The target is a TNT domain-containing protein from Burkholderiaceae.

Target sequence: MAGFGASKTVDVVSEAANSTSTSTAIQTYWPPNSGFFTQPVNQTLEAGTVVSRYGGFYDASGNFVDYGNFVAPADIPYGMRALPPGTDASKPLSVYQVVTPIQNVPTGPASPWFGELGLGTQHQLPLTIQDYLDSGALQLLNRTNPTK

Starting binder sequence: MKIRKKAILSSSQGLVSLELEWEDNILTIRFAGKTRTYPVDLSDIEEYHLEEAILKLVEVLAKRKGFSEEEIKRNLEIARKGVRDFLKEVYSQ

The predicted pose of the binder on its target:
Amino acid sequence: MAGFGASKTVDVVSEAANSTSTSTAIQTYWPPNSGFFTQPVNQTLEAGTVVSRYGGFYDASGNFVDYGNFVAPADIPYGMRALPPGTDASKPLSVYQVVTPIQNVPTGPASPWFGELGLGTQHQLPLTIQDYLDSGALQLLNRTNPTK
Amino acid sequence: MKIRKKAILSSSQGLVSLELEWEDNILTIRFAGKTRTYPVDLSDIEEYHLEEAILKLVEVLAKRKGFSEEEIKRNLEIARKGVRDFLKEVYSQ
């Protein structure tokens, strides 16, 4: 809990700063323990594994970019991912297949957070989605862009 | 079959129902008129972990509804008993 760092910036807290711009408020927005409900266990994601993620953005040139590193098994429903409200309306959903096994991946159930139950399996990849796409260790199967 | 449990929670602003329902591997949670459904595979989660997750969700929803910390503490004791009884039935089938 005490590990909330400067990466959760004053700008995120400054929207709340009209009433809650203290270090205590930082503690309440993002889930602790990297969003894991229990202590994660390292797993290998084997070739052929299909995962999905809500995330990434299109840069000014129209290229998809994703510097995140959390994925879930492709069939985990949105409410079990315990993501910030509106993520499914604002972020692309990308489905990837693992091509080269990915070692040492912390894995466990997502914490109940953001008004959702969570408990869906999540994987914290050691590198970013972009790194794995660049190396070919992940291959895009499908991307559904938000309609708004 | 369908398993249902209801608990009544109270705050200075009135009563709020918490309803839990299990049918066909779907957990339904109704709180303050809002319904949430979750396909839950019981082989993937221990009973005590599911109890804790439901209570954590109830805590968050009660905070959104304006319950004070004292009210939440008191009402979570009531909710825990209901959730525990509910899950005993769910995990026994």

Every structure and binding outcome described here comes from prediction, with nothing measured experimentally.

The first candidate gives the binder tyrosine in place of Glu52, valine in place of Ala53, glutamate in place of Val60 and glutamate in place of Lys88. It is predicted to bind far worse, with no reliable placement on the target. Ala53 originally rests against the target's Phe37 and Leu119, while Glu52 and Val60 only graze the target and Lys88 makes no lasting contact. Valine may crowd the alanine's site, but simultaneous mutations cannot be judged separately. The starting design remains the current lead.

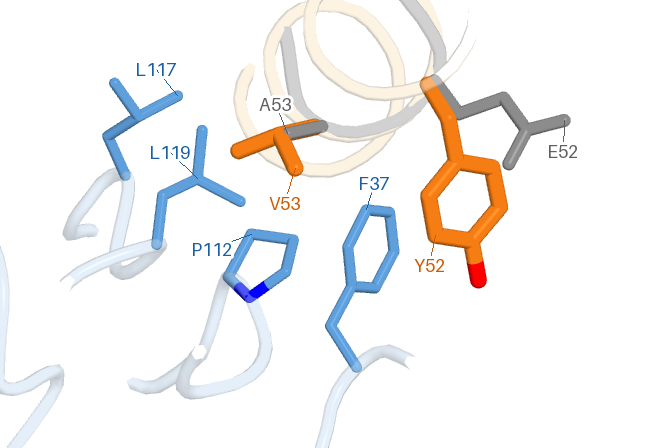
Valine at 53 and tyrosine at 52 are overlaid on the earlier pose near target Phe37, Pro112 and Leu119, with old side chains gray, new ones orange and target residues blue. These views use one predicted model apiece and draw its polar contacts as dashes; the discussion ignores those that don't recur across predictions.

Next come lysine in place of Arg36, alanine in place of Tyr38, methionine in place of Lys56 and histidine in place of Arg64. Together they are predicted to weaken binding sharply, and no dependable pose emerges. In the lead, Tyr38, on the fourth strand, lies against target Gly79 and Leu117 and hydrogen-bonds to Glu116 and the Leu117 backbone. Alanine has neither the ring nor the hydroxyl for this job. The two arginines' hydrogen bonds, to the target backbone at Gly115 and Phe114, are also at risk.

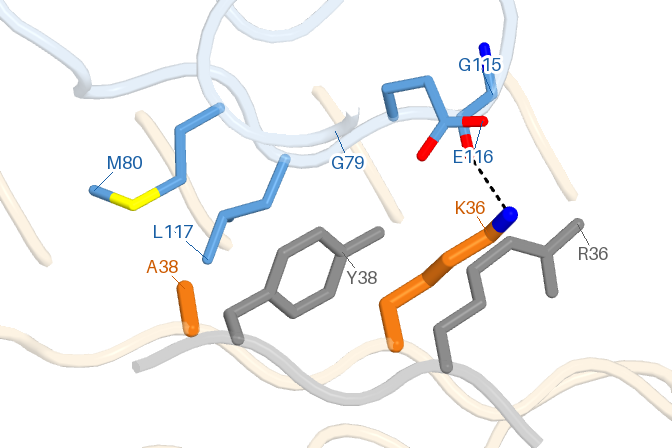
Alanine at 38 and lysine at 36 are shown with target Gly79, Gly115, Glu116 and Leu117.

With lysine in place of Pro39, alanine in place of Ile45 and histidine in place of Lys56, the binder is predicted to bind much worse, and its position becomes uncertain. The original residues all supply packing: Pro39 against target Pro77 and Met80, Ile45 against Leu119, and Lys56 against Pro112. Adding charge at one nonpolar contact while trimming another plausibly costs that fit.

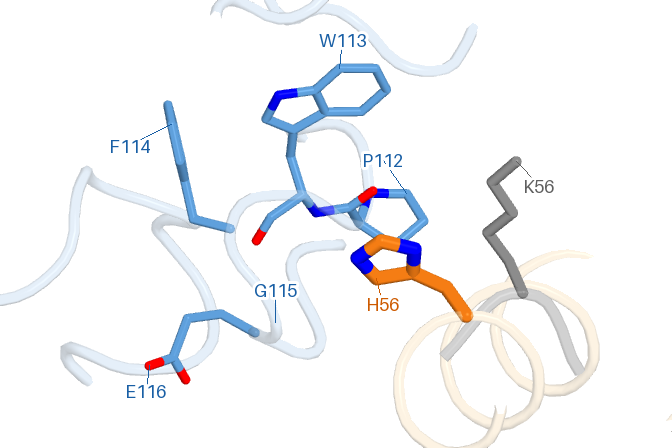
Histidine at 56 is shown beside target Pro112, Trp113 and Phe114.

Another candidate carries aspartate in place of Tyr38, isoleucine in place of Leu61 and lysine in place of Arg64. Binding is predicted to weaken greatly, with no credible complex. Leu61 only brushes the target, whereas Tyr38 and Arg64 both make hydrogen bonds. Aspartate also brings negative charge near target Glu116, where repulsion could compound the loss of the ring.

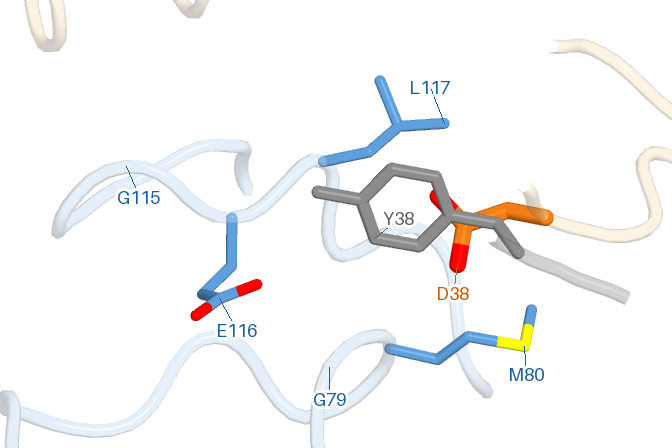
Aspartate at 38 is shown near target Gly79, Glu116 and Leu117.

Leucine in place of Tyr38, on its own, is predicted to bind far worse and yields no trustworthy pose. This isolates the position. Leucine is hydrophobic but has no flat ring or hydroxyl, so nonpolar bulk alone seems unable to replace the tyrosine's packing and hydrogen bonding around target Glu116 and Leu117.

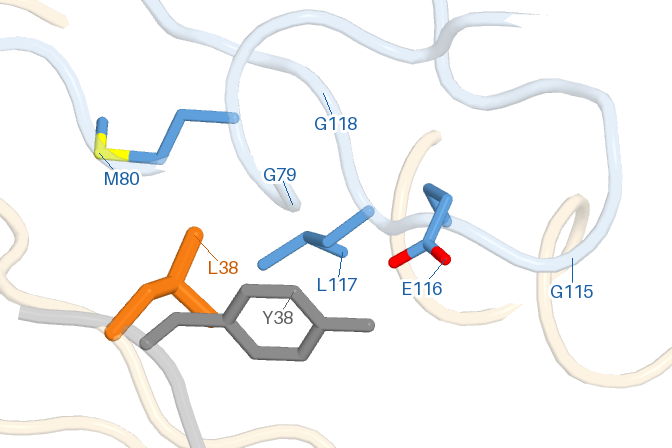
Leucine at 38 is shown with target Gly79, Met80, Glu116 and Leu117.

Tryptophan in place of Leu27, leucine in place of Ile45, valine in place of Ala53 and histidine in place of Arg64 are predicted to weaken binding severely. The binder again finds no settled position. Leu27 skims target Leu117, and Ile45 and Ala53 both meet Leu119, so larger or differently branched side chains may disturb a close fit around these two leucines.

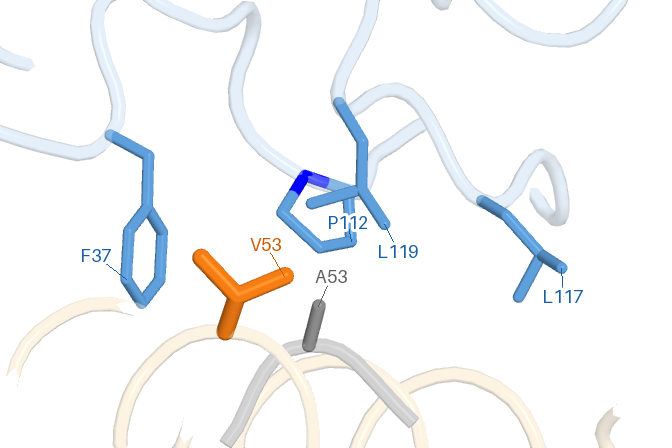
Valine at 53 is shown among target Phe37, Pro112, Leu117 and Leu119.

A candidate with just valine in place of Leu57 is predicted to bind far better. From the first helix, valine touches the same target residues as leucine: Gly115, Glu116 and Leu117. The new contacts appear elsewhere, as binder Arg36 packs against target Glu116 and forms a salt bridge with it, and binder His49 reaches target Phe37. The shorter side chain probably lets the binder sit more snugly against this loop. This becomes the current lead.

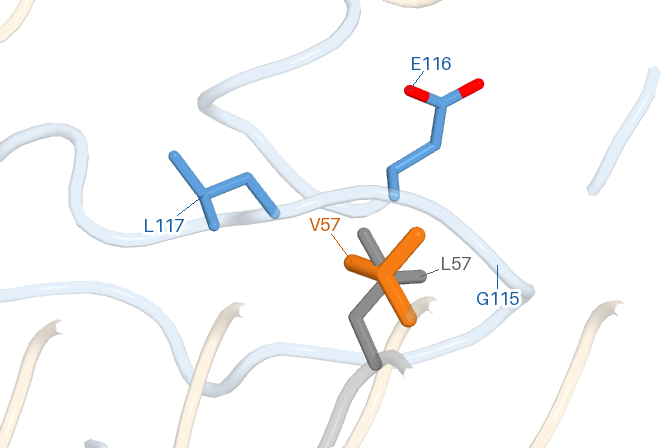
Valine replacing leucine at 57 is shown against target Gly115, Glu116 and Leu117.

Built on that lead, tyrosine in place of Arg36, glutamate in place of Pro39, tyrosine in place of Leu61 and histidine in place of Arg64 give a binder predicted to bind much worse, with no convincing pose. Tyrosine cannot keep the salt bridge to target Glu116, and glutamate puts a charge where proline meets Pro77 and Met80. Either could contribute.

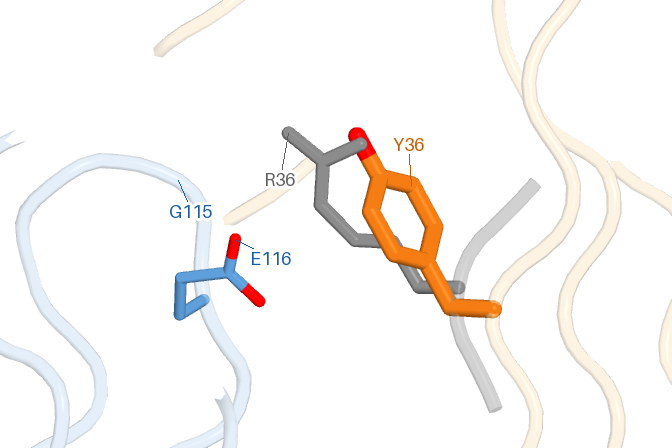
Tyrosine at 36 is overlaid on the earlier pose beside target Gly115 and Glu116.

Serine in place of Val57 is predicted to weaken binding greatly. Where valine fits against three target residues, serine only grazes Gly115 and Glu116 and loses Leu117. Smaller is therefore not always favored: the site appears to need enough nonpolar surface to fill it.

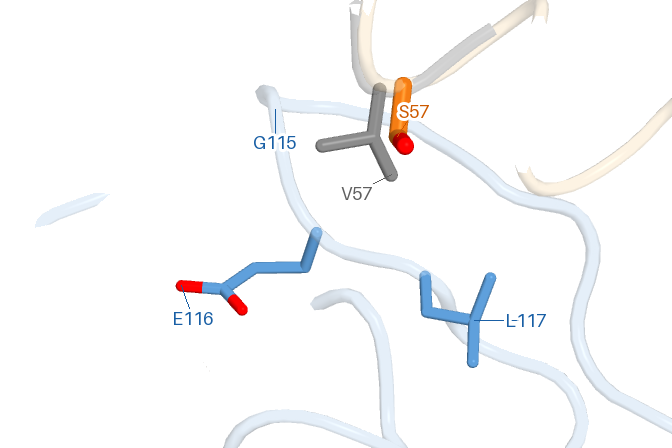
Serine at 57 is shown with target Gly115, Glu116 and Leu117.

The next candidate combines tyrosine in place of Arg36, glutamine in place of Pro39 and glutamine in place of Ala53. It is predicted to bind far worse and cannot be placed reliably. In the lead, Ala53 is surrounded by target Phe37, Pro112, Leu117 and Leu119, an unpromising setting for a longer, polar side chain. The charge that pairs with target Glu116 is removed as well.

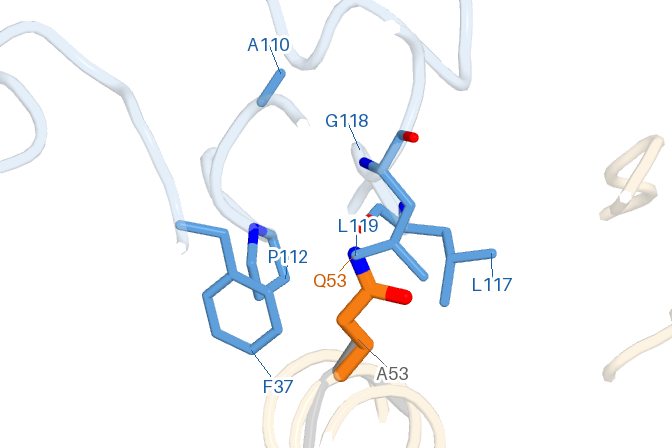
Glutamine at 53 is overlaid on the earlier pose among target Phe37, Pro112, Leu117 and Leu119.

Glutamate in place of Lys6, lysine in place of Glu23, isoleucine in place of Glu52 and glutamate in place of Asp85 are together predicted to strengthen binding. Only position 52 touches the target, and its glancing contact with Phe37 becomes proper packing. A hydrophobic side chain suits that aromatic ring, making isoleucine the likeliest contributor, though it is not tested alone. Some packing is lost, between binder Arg36, Pro39 and His49 and target Glu116, Met80 and Thr38, respectively. All four mutations enter the current lead.

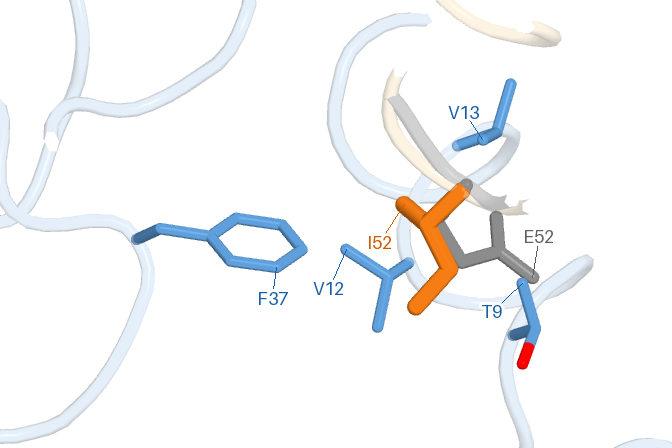
Isoleucine at 52 is shown near target Val13 and Phe37, with the old binder overlaid on the new pose.

With phenylalanine in place of Tyr38, alanine in place of Ile45 and histidine in place of Tyr48, binding is predicted to be much weaker, and the pose shifts. Phenylalanine still lies against target Gly79 and Leu117, but both hydrogen bonds and the Met80 contact disappear. Alanine hardly reaches target Leu119, while position 48 has no steady contact either way. The tyrosine's hydroxyl probably matters, although the loss at 45 may share the blame.

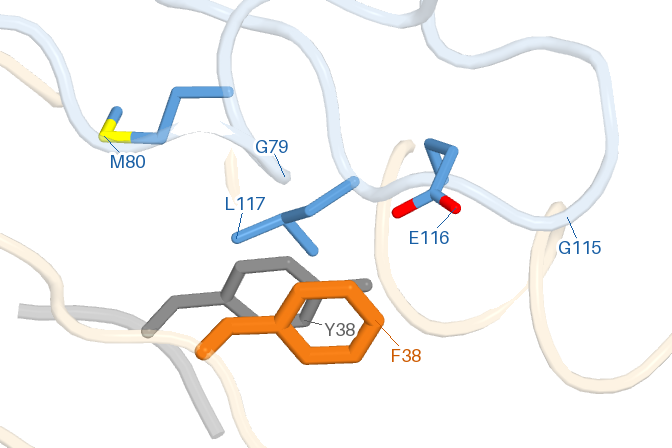
Phenylalanine at 38 is shown with target Gly79, Met80, Glu116 and Leu117.

Phenylalanine in place of Arg36, tyrosine in place of Ile52, aspartate in place of Val57 and phenylalanine in place of Tyr91 are predicted to weaken binding drastically, leaving no dependable pose. Position 91 has no steady target contact in the lead. Near target Glu116, however, the binder gives up a positive charge and gains a negative one at a site that valine fills, a likely source of trouble.

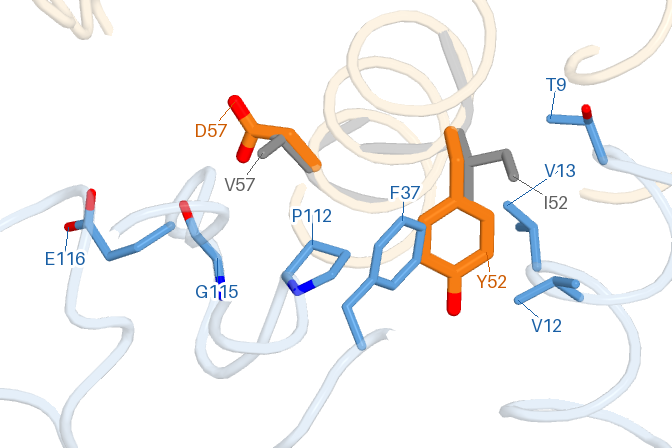
Aspartate at 57 and tyrosine at 52 are overlaid on the earlier pose near target Phe37, Gly115 and Glu116.

A binder with asparagine in place of Glu51, tryptophan in place of Ile52 and glutamine in place of Arg64 is predicted to bind worse. Position 51 stays clear of the target, and tryptophan keeps Phe37 and adds Pro112 as the pose shifts. Glutamine, though, loses the hydrogen bond to the target's Phe114 backbone. The extra packing may not repay that loss, or the bulky ring may itself displace the binder.

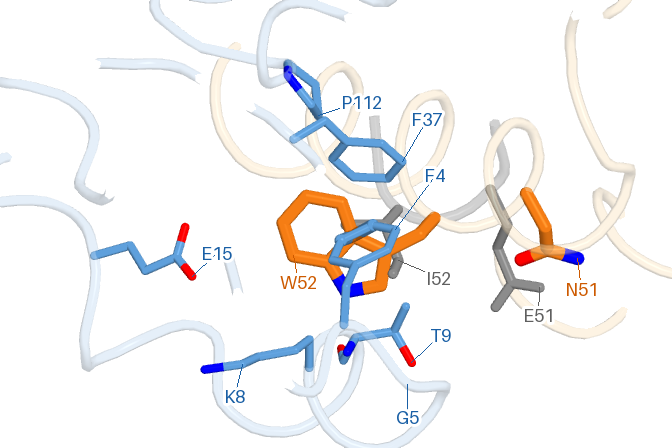
Tryptophan at 52 and asparagine at 51 are shown with target residues including Thr9, Phe37 and Pro112.

Asparagine in place of Met1, glycine in place of Asn25 and lysine in place of Arg36 yield a candidate predicted to bind better. The first two lie in loops without steady target contact. Lysine gives up the hydrogen bond to the target's Gly115 backbone, but keeps the Glu116 salt bridge and packs against that residue. The pose shifts, and binder Ile52 gains target Val13. Positive charge thus seems more important at 36 than the backbone bond, although no one mutation can take the credit. All three join the current lead.

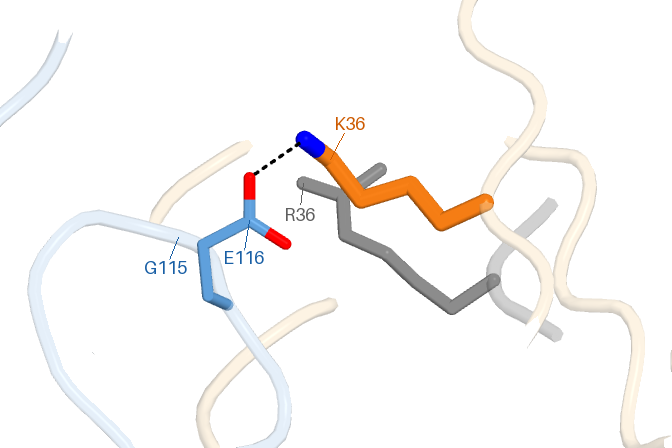
Lysine at 36 is shown beside target Gly115 and Glu116.

Arginine in place of Tyr38, glutamate in place of Ala53, isoleucine in place of Val57 and asparagine in place of Arg84 are predicted to weaken binding markedly, with no reliable pose. Arg84 has no lasting target contact, but the other three all press on target Leu117 in the lead. Charging two of these positions and enlarging the third probably spoils the fit around it.

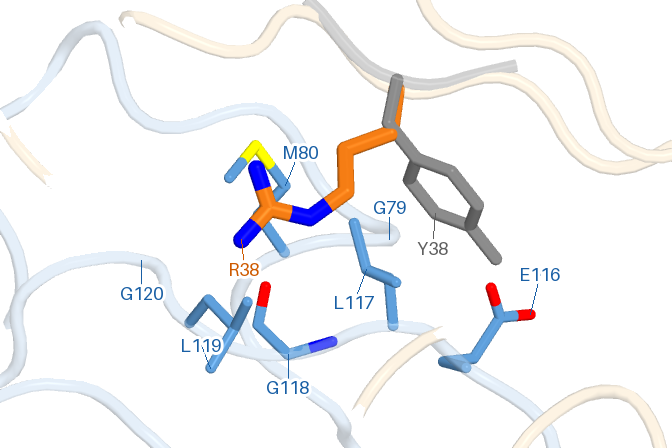
Arginine at 38 is overlaid on the earlier pose near target Gly79, Met80, Glu116 and Leu117.

The best design overall carries Asn1, Glu6, Lys23, Gly25, Lys36, Ile52, Val57 and Glu85. It is predicted to bind far better than the starting design, with a confidently modelled interface.

Final binder sequence: NKIRKEAILSSSQGLVSLELEWKDGILTIRFAGKTKTYPVDLSDIEEYHLEIAILKVVEVLAKRKGFSEEEIKRNLEIARKGVREFLKEVYSQ

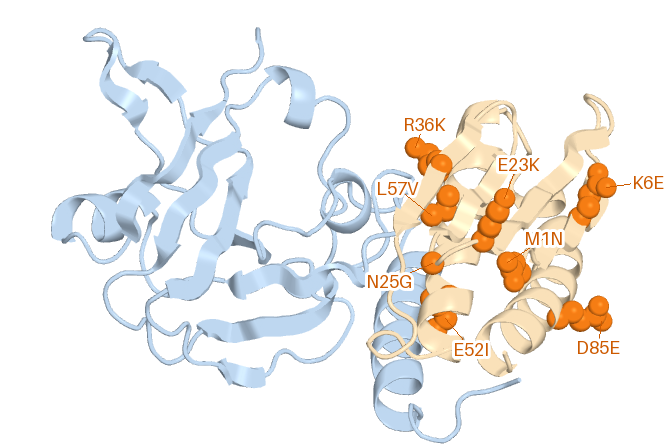
The final complex is shown with the target pale blue, the binder pale orange and side chains that differ from the start as orange spheres.

The predictions favor a binder that fits closely around the target loop from Pro112 to Leu117, along with Phe37 and Leu119. The firmest preferences, backed by single mutations, are tyrosine at binder position 38, for packing and hydrogen bonds, and valine at 57, where leucine seems too large and serine too small and polar.

Combined mutations give weaker support for a positive charge at 36 facing target Glu116, a mid-sized hydrophobic residue at 52 against Phe37 and Val13, and a small alanine at 53. They also favor keeping binder Pro39, Ile45 and Lys56 for packing, and Arg64 for its bond to the target's Phe114 backbone. The changes to avoid, on these predictions, are negative charge near target Glu116, bulk or polarity at binder position 53, and any loss of the tyrosine's ring or hydroxyl at 38.